The starting design is a 126-residue nanobody set against the large ribosomal subunit protein uL23 from Thermoprotei. All structures and binding effects here are computed, and none has been measured.

Target sequence: MSVIRRFVLTEKALMLAEKENKITIIVDRSATKGVIKEQVEKLYGVKVEKVNTLITSRGEKKAIVKLAKENNAFDLLSRLGLL

Starting nanobody: DVQLVESGGGLVQAGGSLRLSCAASGFTFSNYMMYWGRQAPGKGREWVSGISRSGGGKAYASSVKGRFTISRDNAKNTLYLQMNNLKPEDTALYYCVKVEPGPDGEYVIGSVKRYWGQGTQVTVSS

In silico complex, binder last:
């Protein structure tokens, strides 16, 4: 069962993808940074450099996931059909 | 009804420039991020460049970065792509895209709706 629920493609999220090579996702509230890293790497075929999480005002967990330099966040989003 | 009408394509020699336009109607243009895509003969669609609703955030595919500039004029409901230093591999049908966001800009993979223009042909001779 994946802890990844959906992608966030707001203006801020797109700027993070372009400027910092980061994707922004909503995950299960119980998901740990390690589980998020593992699942992003497995499901999308990328390497993850780091994960930051926060709880949104709606009580959901948001993860900002920095990809390793050999992966491009916009290329990933395009491959997933999100762009 | 959403309508996207691209123009400005044509035949150009390698190294040349073109400016594409996309006239948008049937929706509140300034409420949506927009992007340009292209499709070369015998190949799948390729995302080229995207722009935030305000025009302040811009992103480019690595194959065009430094050569192409996306912009928009929200008062004229028009999206632009300035293409410089064109190469034969840039030959494609170019089309603008309106992406239908979910609430708060959130998307489930596989559920994103897109509206496409008819496209404008760009042909770059060697």
């Amino acid at each position: 069962m994946s802890v990844i629920r959906r992608f966030v493609l707001t203006e801020k999220a797109l700027m993070l993808a372009e400027k910092e090579n980061k994707i922004t996702i909503i995950v299960d509230r119980s998901a740990t940074k390690g589980v998020i890293k593992e699942q992003v790497e497995k499901l999308y075929g990328v390497k993850v450099e780091k994960v930051n999480t926060l709880i949104t005002s709606r009580g959901e967990k948001k993860a900002i996931v920095k990809l390793a330099k050999e992966n491009n966040a916009f290329d990933l989003l395009s491959r997933l059909g999100l762009l | 009804d959403v309508q996207l009408v691209e123009s400005g394509g044509g035949l150009v020699q390698a190294g040349g420039s073109l400016r594409l336009s996309c006239a948008a109607s049937g929706f509140t243009f300034s409420n949506y991020m927009m992007y340009w895509g292209r499709q070369a003969p015998g190949k799948g669609r390729e995302w080229v460049s995207g722009i935030s609703r305000s025009g302040g955030g811009k992103a480019y595919a690595s194959s065009v970065k430094g050569r192409f500039t996306i912009s928009r004029d929200n008062a004229k409901n028009t999206l632009y792509l300035q293409m410089n230093n064109l190469k034969p591999e840039d030959t494609a049908l170019y089309y603008c895209v309106k992406v239908e966001p979910g609430p708060d800009g959130e998307y489930v993979i596989g559920s994103v709706k897109r509206y496409w223009g008819q496209g404008t042909q760009v042909t770059v001779s060697s």

Numbering runs sequentially along each chain, without an antibody scheme. The binder's CDR3 lies along the target's Arg6 to Leu9 stretch, making backbone hydrogen bonds through Gly105 and Tyr107, and also reaches the target's tail, Gly81 to Leu83. CDR1 and CDR2 meet the target helix carrying Glu11, Leu14 and Glu18, while framework Trp47 rests against target Phe74 and Leu83.

Each design edits the best binder so far, called the reference, and is compared with it.

Q: What is the predicted binding consequence of Arg53Tyr with Val112Glu?

A: Decline. In the reference, CDR2's Arg53 forms a salt bridge with target Glu11, and CDR3's Val112 touches target Leu82. The edits remove a complementary charge and put an acid at a hydrophobic contact. Either could hurt, but the design has no reliable pose to inspect.

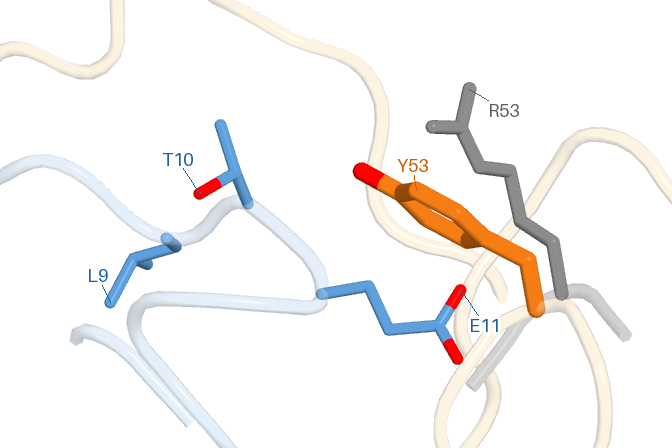
Arg53Tyr near target Leu9, Thr10 and Glu11, with the old side chain gray, the new one orange and target residues blue. Dashes in these pictures mark polar contacts in a single prediction; the text counts only contacts that most of the models share.

Q: What is the expected binding outcome of Ser54Leu with Gly57Tyr?

A: Probably unchanged binding, so the reference stays. In CDR2, Tyr57 covers target Glu11, Leu14 and Met15, where glycine only grazed Met15. Leu54 loses serine's faint contact with target Glu11. The extra packing brings no net gain in this pairing.

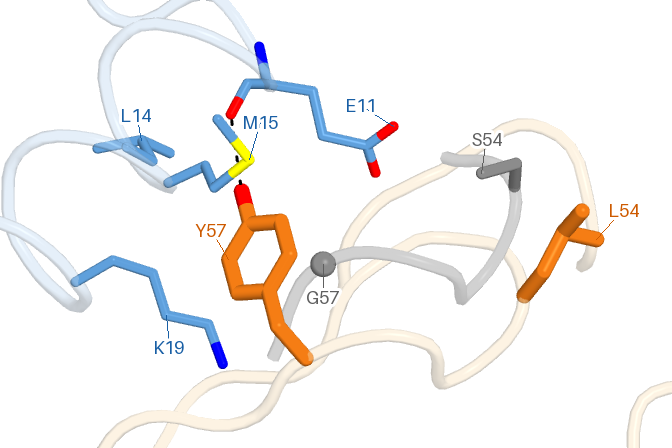
Gly57Tyr and Ser54Leu with target Glu11, Leu14, Met15 and Lys19.

Q: Better, worse or tie: which tag fits Ala59Glu with Glu106Phe?

A: Worse by a wide predicted margin, with no dependable pose. CDR2's Ala59 sits against target Glu18 and Phe74, where a glutamate could be crowded and repelled. In CDR3, phenylalanine cannot keep Glu106's salt bridges to target Arg6 and Arg58.

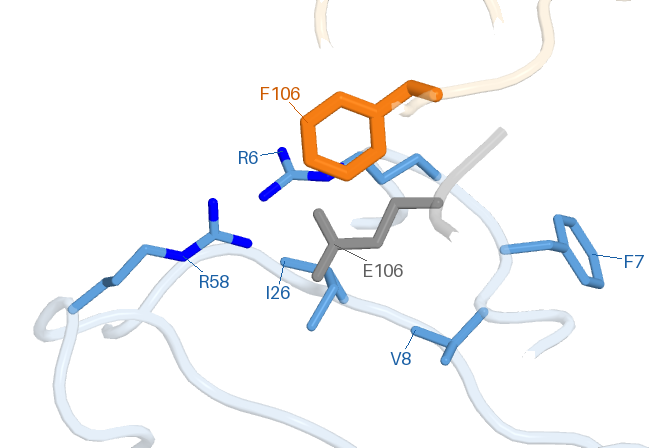
Glu106Phe, laid onto the earlier design's pose, with target Arg6, Val8, Ile26 and Arg58.

Q: Do Ser52Gly and Ile109Tyr make a weaker or stronger partner for the target?

A: Apparently neither, in the model, and neither edit is kept. CDR2's Gly52 retains little of serine's contact with target Glu11. CDR3's Ile109 touched target Phe7, Tyr44 and Leu82, of which tyrosine keeps only Leu82. The backbone bonds to target Phe7 and Leu9 also go, though binder Glu106 gains target Thr10. The contacts do not explain the tie.

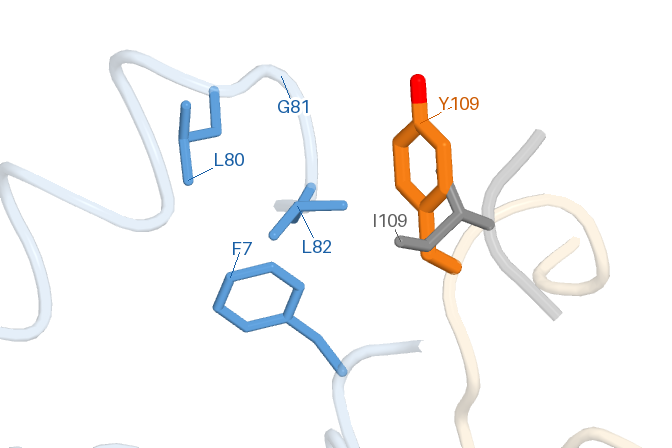
Ile109Tyr, with the old binder laid onto the new pose, near target Phe7, Leu80, Gly81 and Leu82.

Q: What verdict describes the computed effect of Gly57Met with Pro101Leu on binding?

A: Improvement, and this design becomes the reference. Met57 lays a flexible, mostly nonpolar side chain across target Leu14, Met15 and Glu18, a surface glycine hardly reached. CDR3's Leu101 brushes target Leu9, where proline had no lasting contact, and framework Ser62 gains a backbone hydrogen bond to target Asp75. Covering the helix plausibly helps, though the edits share the credit.

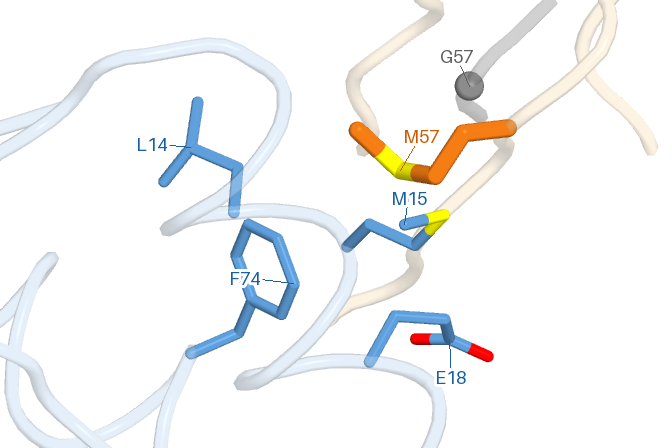
Gly57Met with target Leu14, Met15, Glu18 and Phe74.

Q: What should we expect from Tyr35Ile with Asp104Tyr?

A: Probably much diminished binding, and the pose becomes uncertain. CDR1's Tyr35 leans on target Leu83, which the shorter isoleucine may not reach. CDR3's Asp104 pairs with target Arg58, a salt bridge that neutral tyrosine cannot make.

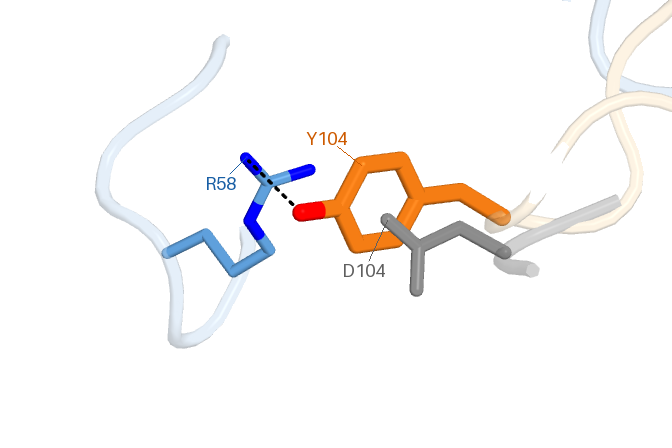
Asp104Tyr beside target Arg58.

Q: Is Ala59Lys with Ile109Leu better, worse or a tie?

A: Far worse, as predicted, with no trustworthy placement. Lysine might complement target Glu18, but both long replacements for Ala59 have now appeared in poor designs, suggesting limited room. Leucine keeps Ile109's greasiness but branches differently, which could spoil the fit against target Phe7, Leu80 and Leu82.

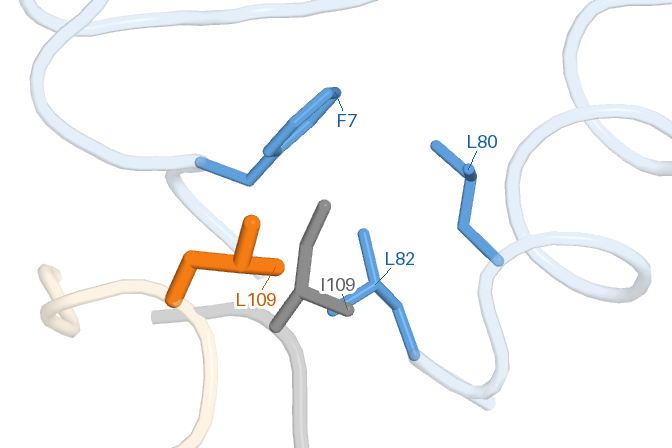
Ile109Leu with target Phe7, Leu80 and Leu82.

Q: Is the design with Tyr35Asp and Gly105Ser a weaker or stronger partner?

A: Much weaker, it appears from the prediction, which settles on no clear pose. Aspartate puts a charge where Tyr35's ring met target Leu83. Gly105 bonds to target Leu9 through its backbone, as serine could in principle, so that edit's share is unclear.

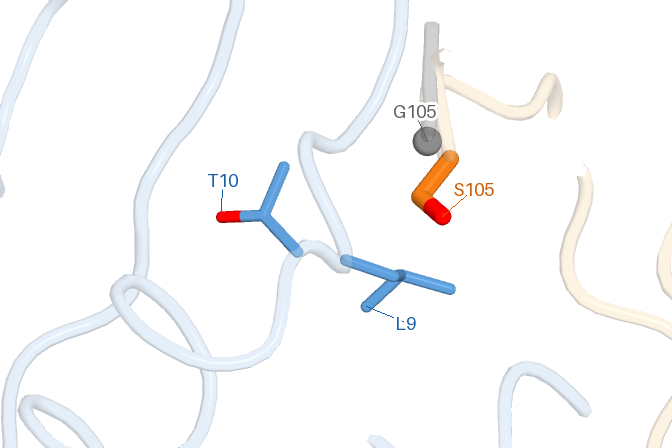
Gly105Ser beside target Leu9 and Thr10.

Q: What binding change is predicted for Met57Phe with Gly105Gln?

A: None, so the reference stands. Phe57 covers the same target residues as methionine: Leu14, Met15 and Glu18. Gln105 preserves the backbone bond to target Leu9 and adds contact with target Thr10, so glycine is apparently not the only option there.

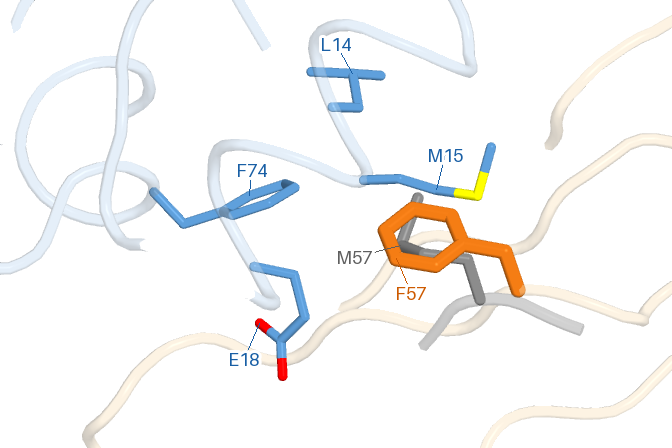
Met57Phe with target Leu14, Met15, Glu18 and Phe74.

Q: What is the expected outcome of Arg53Gly with Glu106Asp?

A: Probably diminished binding. Gly53 gives up arginine's salt bridge, hydrogen bond and packing with target Glu11, although binder Ser52 and Ser54 pick up hydrogen bonds to it. Asp106, one carbon shorter than glutamate, still pairs with target Arg6 but no longer reaches target Arg58 or Ile26.

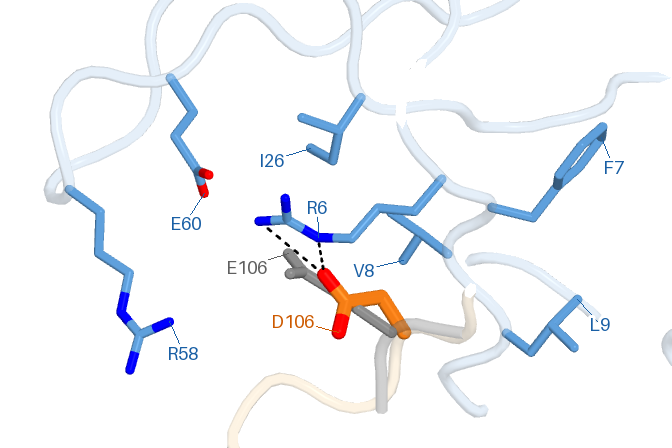
Glu106Asp with target Arg6, Val8, Ile26, Arg58 and Glu60.

Q: Which tag suits Met57Gly with Arg114His: better, worse or tie?

A: Worse, by prediction. Returning to Gly57 removes that position's packing on the target helix. CDR3's Arg114 donated hydrogen bonds to the backbone of target Gly81 and Leu83, whereas the shorter histidine only skims the tail. Both losses plausibly count.

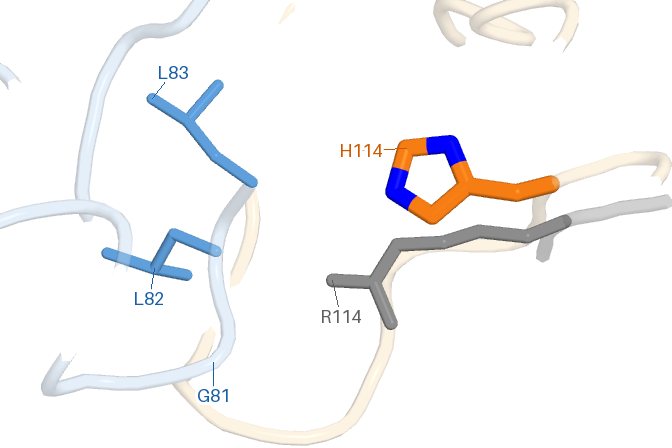
Arg114His with target Gly81, Leu82 and Leu83.

Q: Do Asn31Asp and Gly102Asn give a weaker or stronger partner?

A: Stronger, the model suggests, and both edits enter the reference. Neither position 31 in CDR1 nor 102 in CDR3 touches the target consistently, before or after, so contacts cannot explain the gain. An effect on loop shape or overall charge is only a guess.

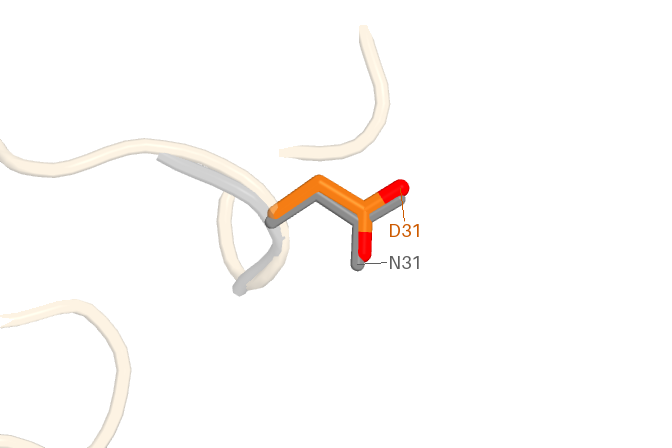
Asn31Asp, with no target residue close enough to draw.

Q: Which verdict sums up predicted binding after Gly105Ala with Ile109Arg?

A: Decline. Arg109 abandons isoleucine's contacts with target Phe7 and Leu80, a nonpolar patch that probably suits a charge poorly. Ala105 loses the backbone bond to target Leu9. The binder's Tyr107 bond to target Phe7 and Asp104 bridge to target Arg58 go too, suggesting a wider loosening of CDR3.

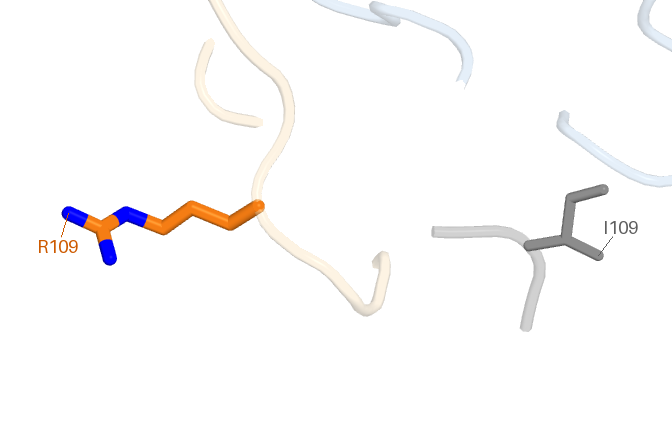
Ile109Arg, with the old binder laid onto the new pose and no target residue close enough to draw.

Q: How is binding expected to respond to Glu106Gln with Tyr107Gln?

A: It probably improves, making this the new reference. Glu106 bridged to target Arg6 and Arg58 but also sat near the negative target Glu60. Neutral Gln106 hydrogen-bonds to both Arg6 and Glu60, which may suit this patch of mixed charge better. Gln107 keeps tyrosine's backbone bond to target Phe7 and its contact with target Leu9, against which binder Leu101 now settles too. Neither edit is tested alone.

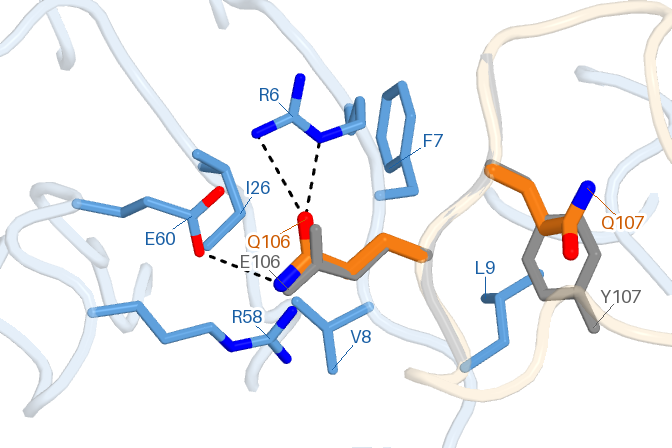
Glu106Gln and Tyr107Gln with target Arg6, Phe7, Leu9, Arg58 and Glu60.

Q: Does Arg53Ser with Arg114Phe rate as better, worse or a tie?

A: Worse, as computed. Ser53 falls short of target Glu11, losing the salt bridge. Phe114 rests against target Leu83, but its ring cannot donate arginine's hydrogen bonds to the tail's backbone.

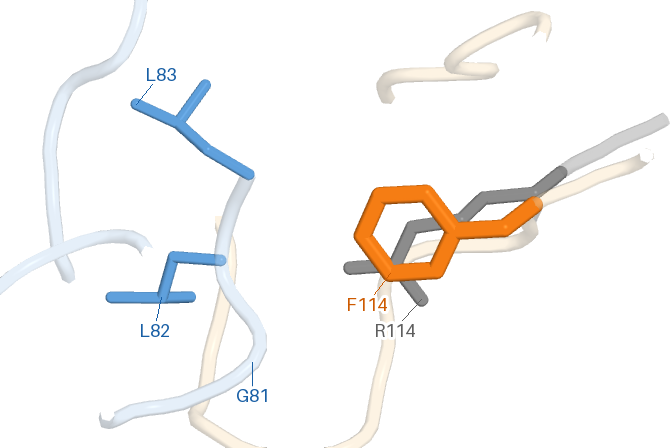
Arg114Phe with target Gly81, Leu82 and Leu83.

Q: Is the binder a weaker or stronger partner with Gly105Phe and Val108Glu?

A: Far weaker, the prediction indicates. Phe105 loses the backbone bond to target Leu9, and neighbouring Asp104 loses its bridge to target Arg58, perhaps because the bulky ring displaces the loop. CDR3's position 108 makes only glancing contacts as either residue, though its new charge may contribute.

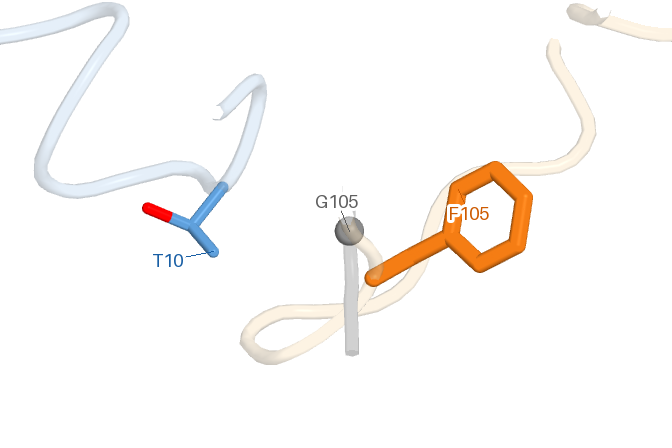
Gly105Phe beside target Thr10.

Q: What is the modelled binding consequence of Leu101Tyr with Ile109Tyr?

A: Decline, and a steep one. Tyr101 stays against target Leu9 and adds a hydrogen bond to the backbone of target Leu82. Tyr109, however, keeps only target Leu80, losing Phe7 and Leu82. Since Ile109Tyr earlier appeared in a tie, the damage may depend on its companion edit or the altered loop around it.

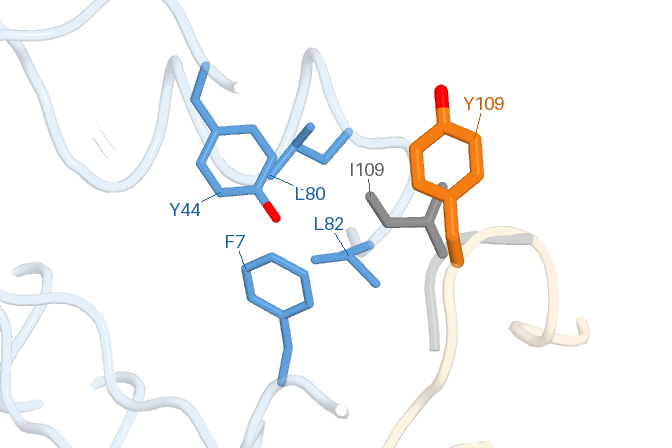
Ile109Tyr with target Phe7, Tyr44, Leu80 and Leu82.

Q: What outcome is expected for Arg53Thr with Ile109Val?

A: Probably diminished binding. Thr53 keeps none of arginine's hold on target Glu11. Val109, a carbon smaller than isoleucine, still meets target Phe7 and Leu82 but misses Leu80. Either loss could be responsible.

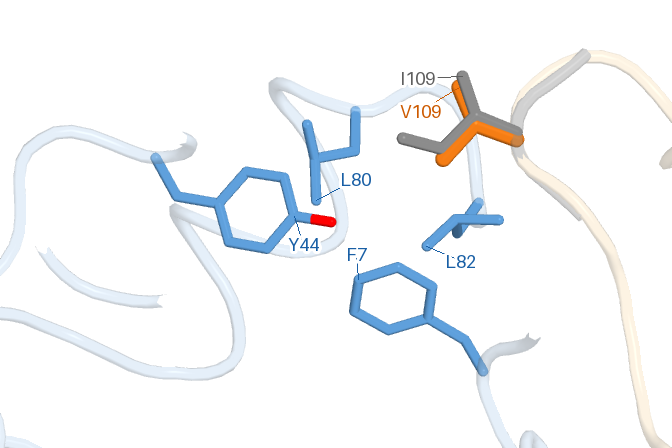
Ile109Val with target Phe7, Tyr44, Leu80 and Leu82.

Q: Better, worse or tie for Leu101Ala with Gln107Gly?

A: Far worse in the prediction. Both trimmed side chains had rested on target Leu9. The pose shifts, and CDR3 loses its backbone bonds to target Phe7 and Leu9, its salt bridge to target Arg58 and its hydrogen bond to target Arg6. Less packing and a floppier backbone may together unseat the loop.

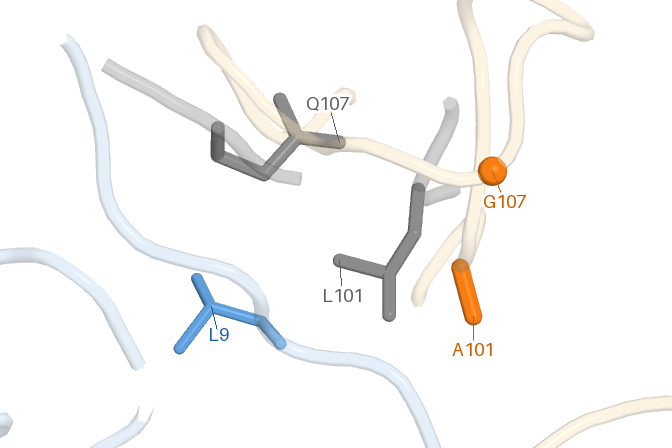
Gln107Gly and Leu101Ala near target Leu9, with the old binder laid onto the new pose.

The best design overall carries Asn31Asp, Gly57Met, Pro101Leu, Gly102Asn, Glu106Gln and Tyr107Gln. It is predicted to be a far better binder than the starting nanobody, and its interface is modelled with confidence.

Final nanobody: DVQLVESGGGLVQAGGSLRLSCAASGFTFSDYMMYWGRQAPGKGREWVSGISRSGGMKAYASSVKGRFTISRDNAKNTLYLQMNNLKPEDTALYYCVKVELNPDGQQVIGSVKRYWGQGTQVTVSS

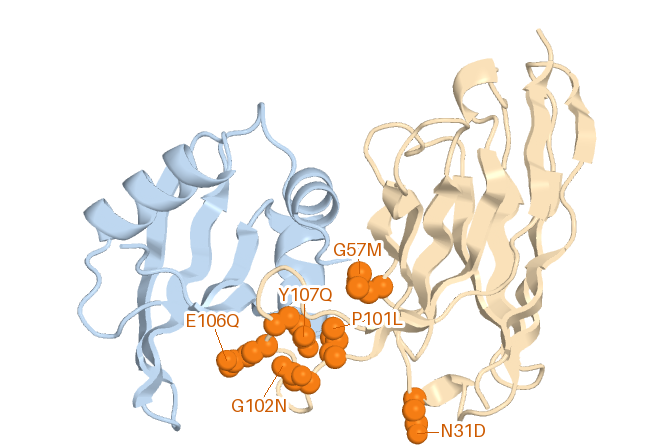
The whole final complex, with the target pale blue, the binder pale orange and side chains that differ from the start as orange spheres.

For this target, the predictions favor a CDR3 whose backbone at positions 105 and 107 pairs with target Leu9 and Phe7. Around those bonds, they favor Leu101 against target Leu9, an acid at 104 for target Arg58, and glutamines at 106 and 107, the first linking target Arg6 and Glu60. Glycine serves at 105 and glutamine appears tolerated, while designs with alanine, serine or phenylalanine there fare worse. No replacement for Ile109 improves a design, and its branched, nonpolar shape seems suited to target Phe7, Leu80 and Leu82.

On the target helix, the predictions favor binder Arg53 opposite Glu11, a sizeable hydrophobic residue such as methionine or phenylalanine at binder position 57, and a small one at 59. At the target's tail, they favor binder Tyr35 and Val112 for packing and Arg114 for hydrogen bonds. Because the edits come in pairs, these preferences are inferences, but they argue against removing either arginine, putting charges on hydrophobic contacts, or stripping the side chains that flank target Leu9.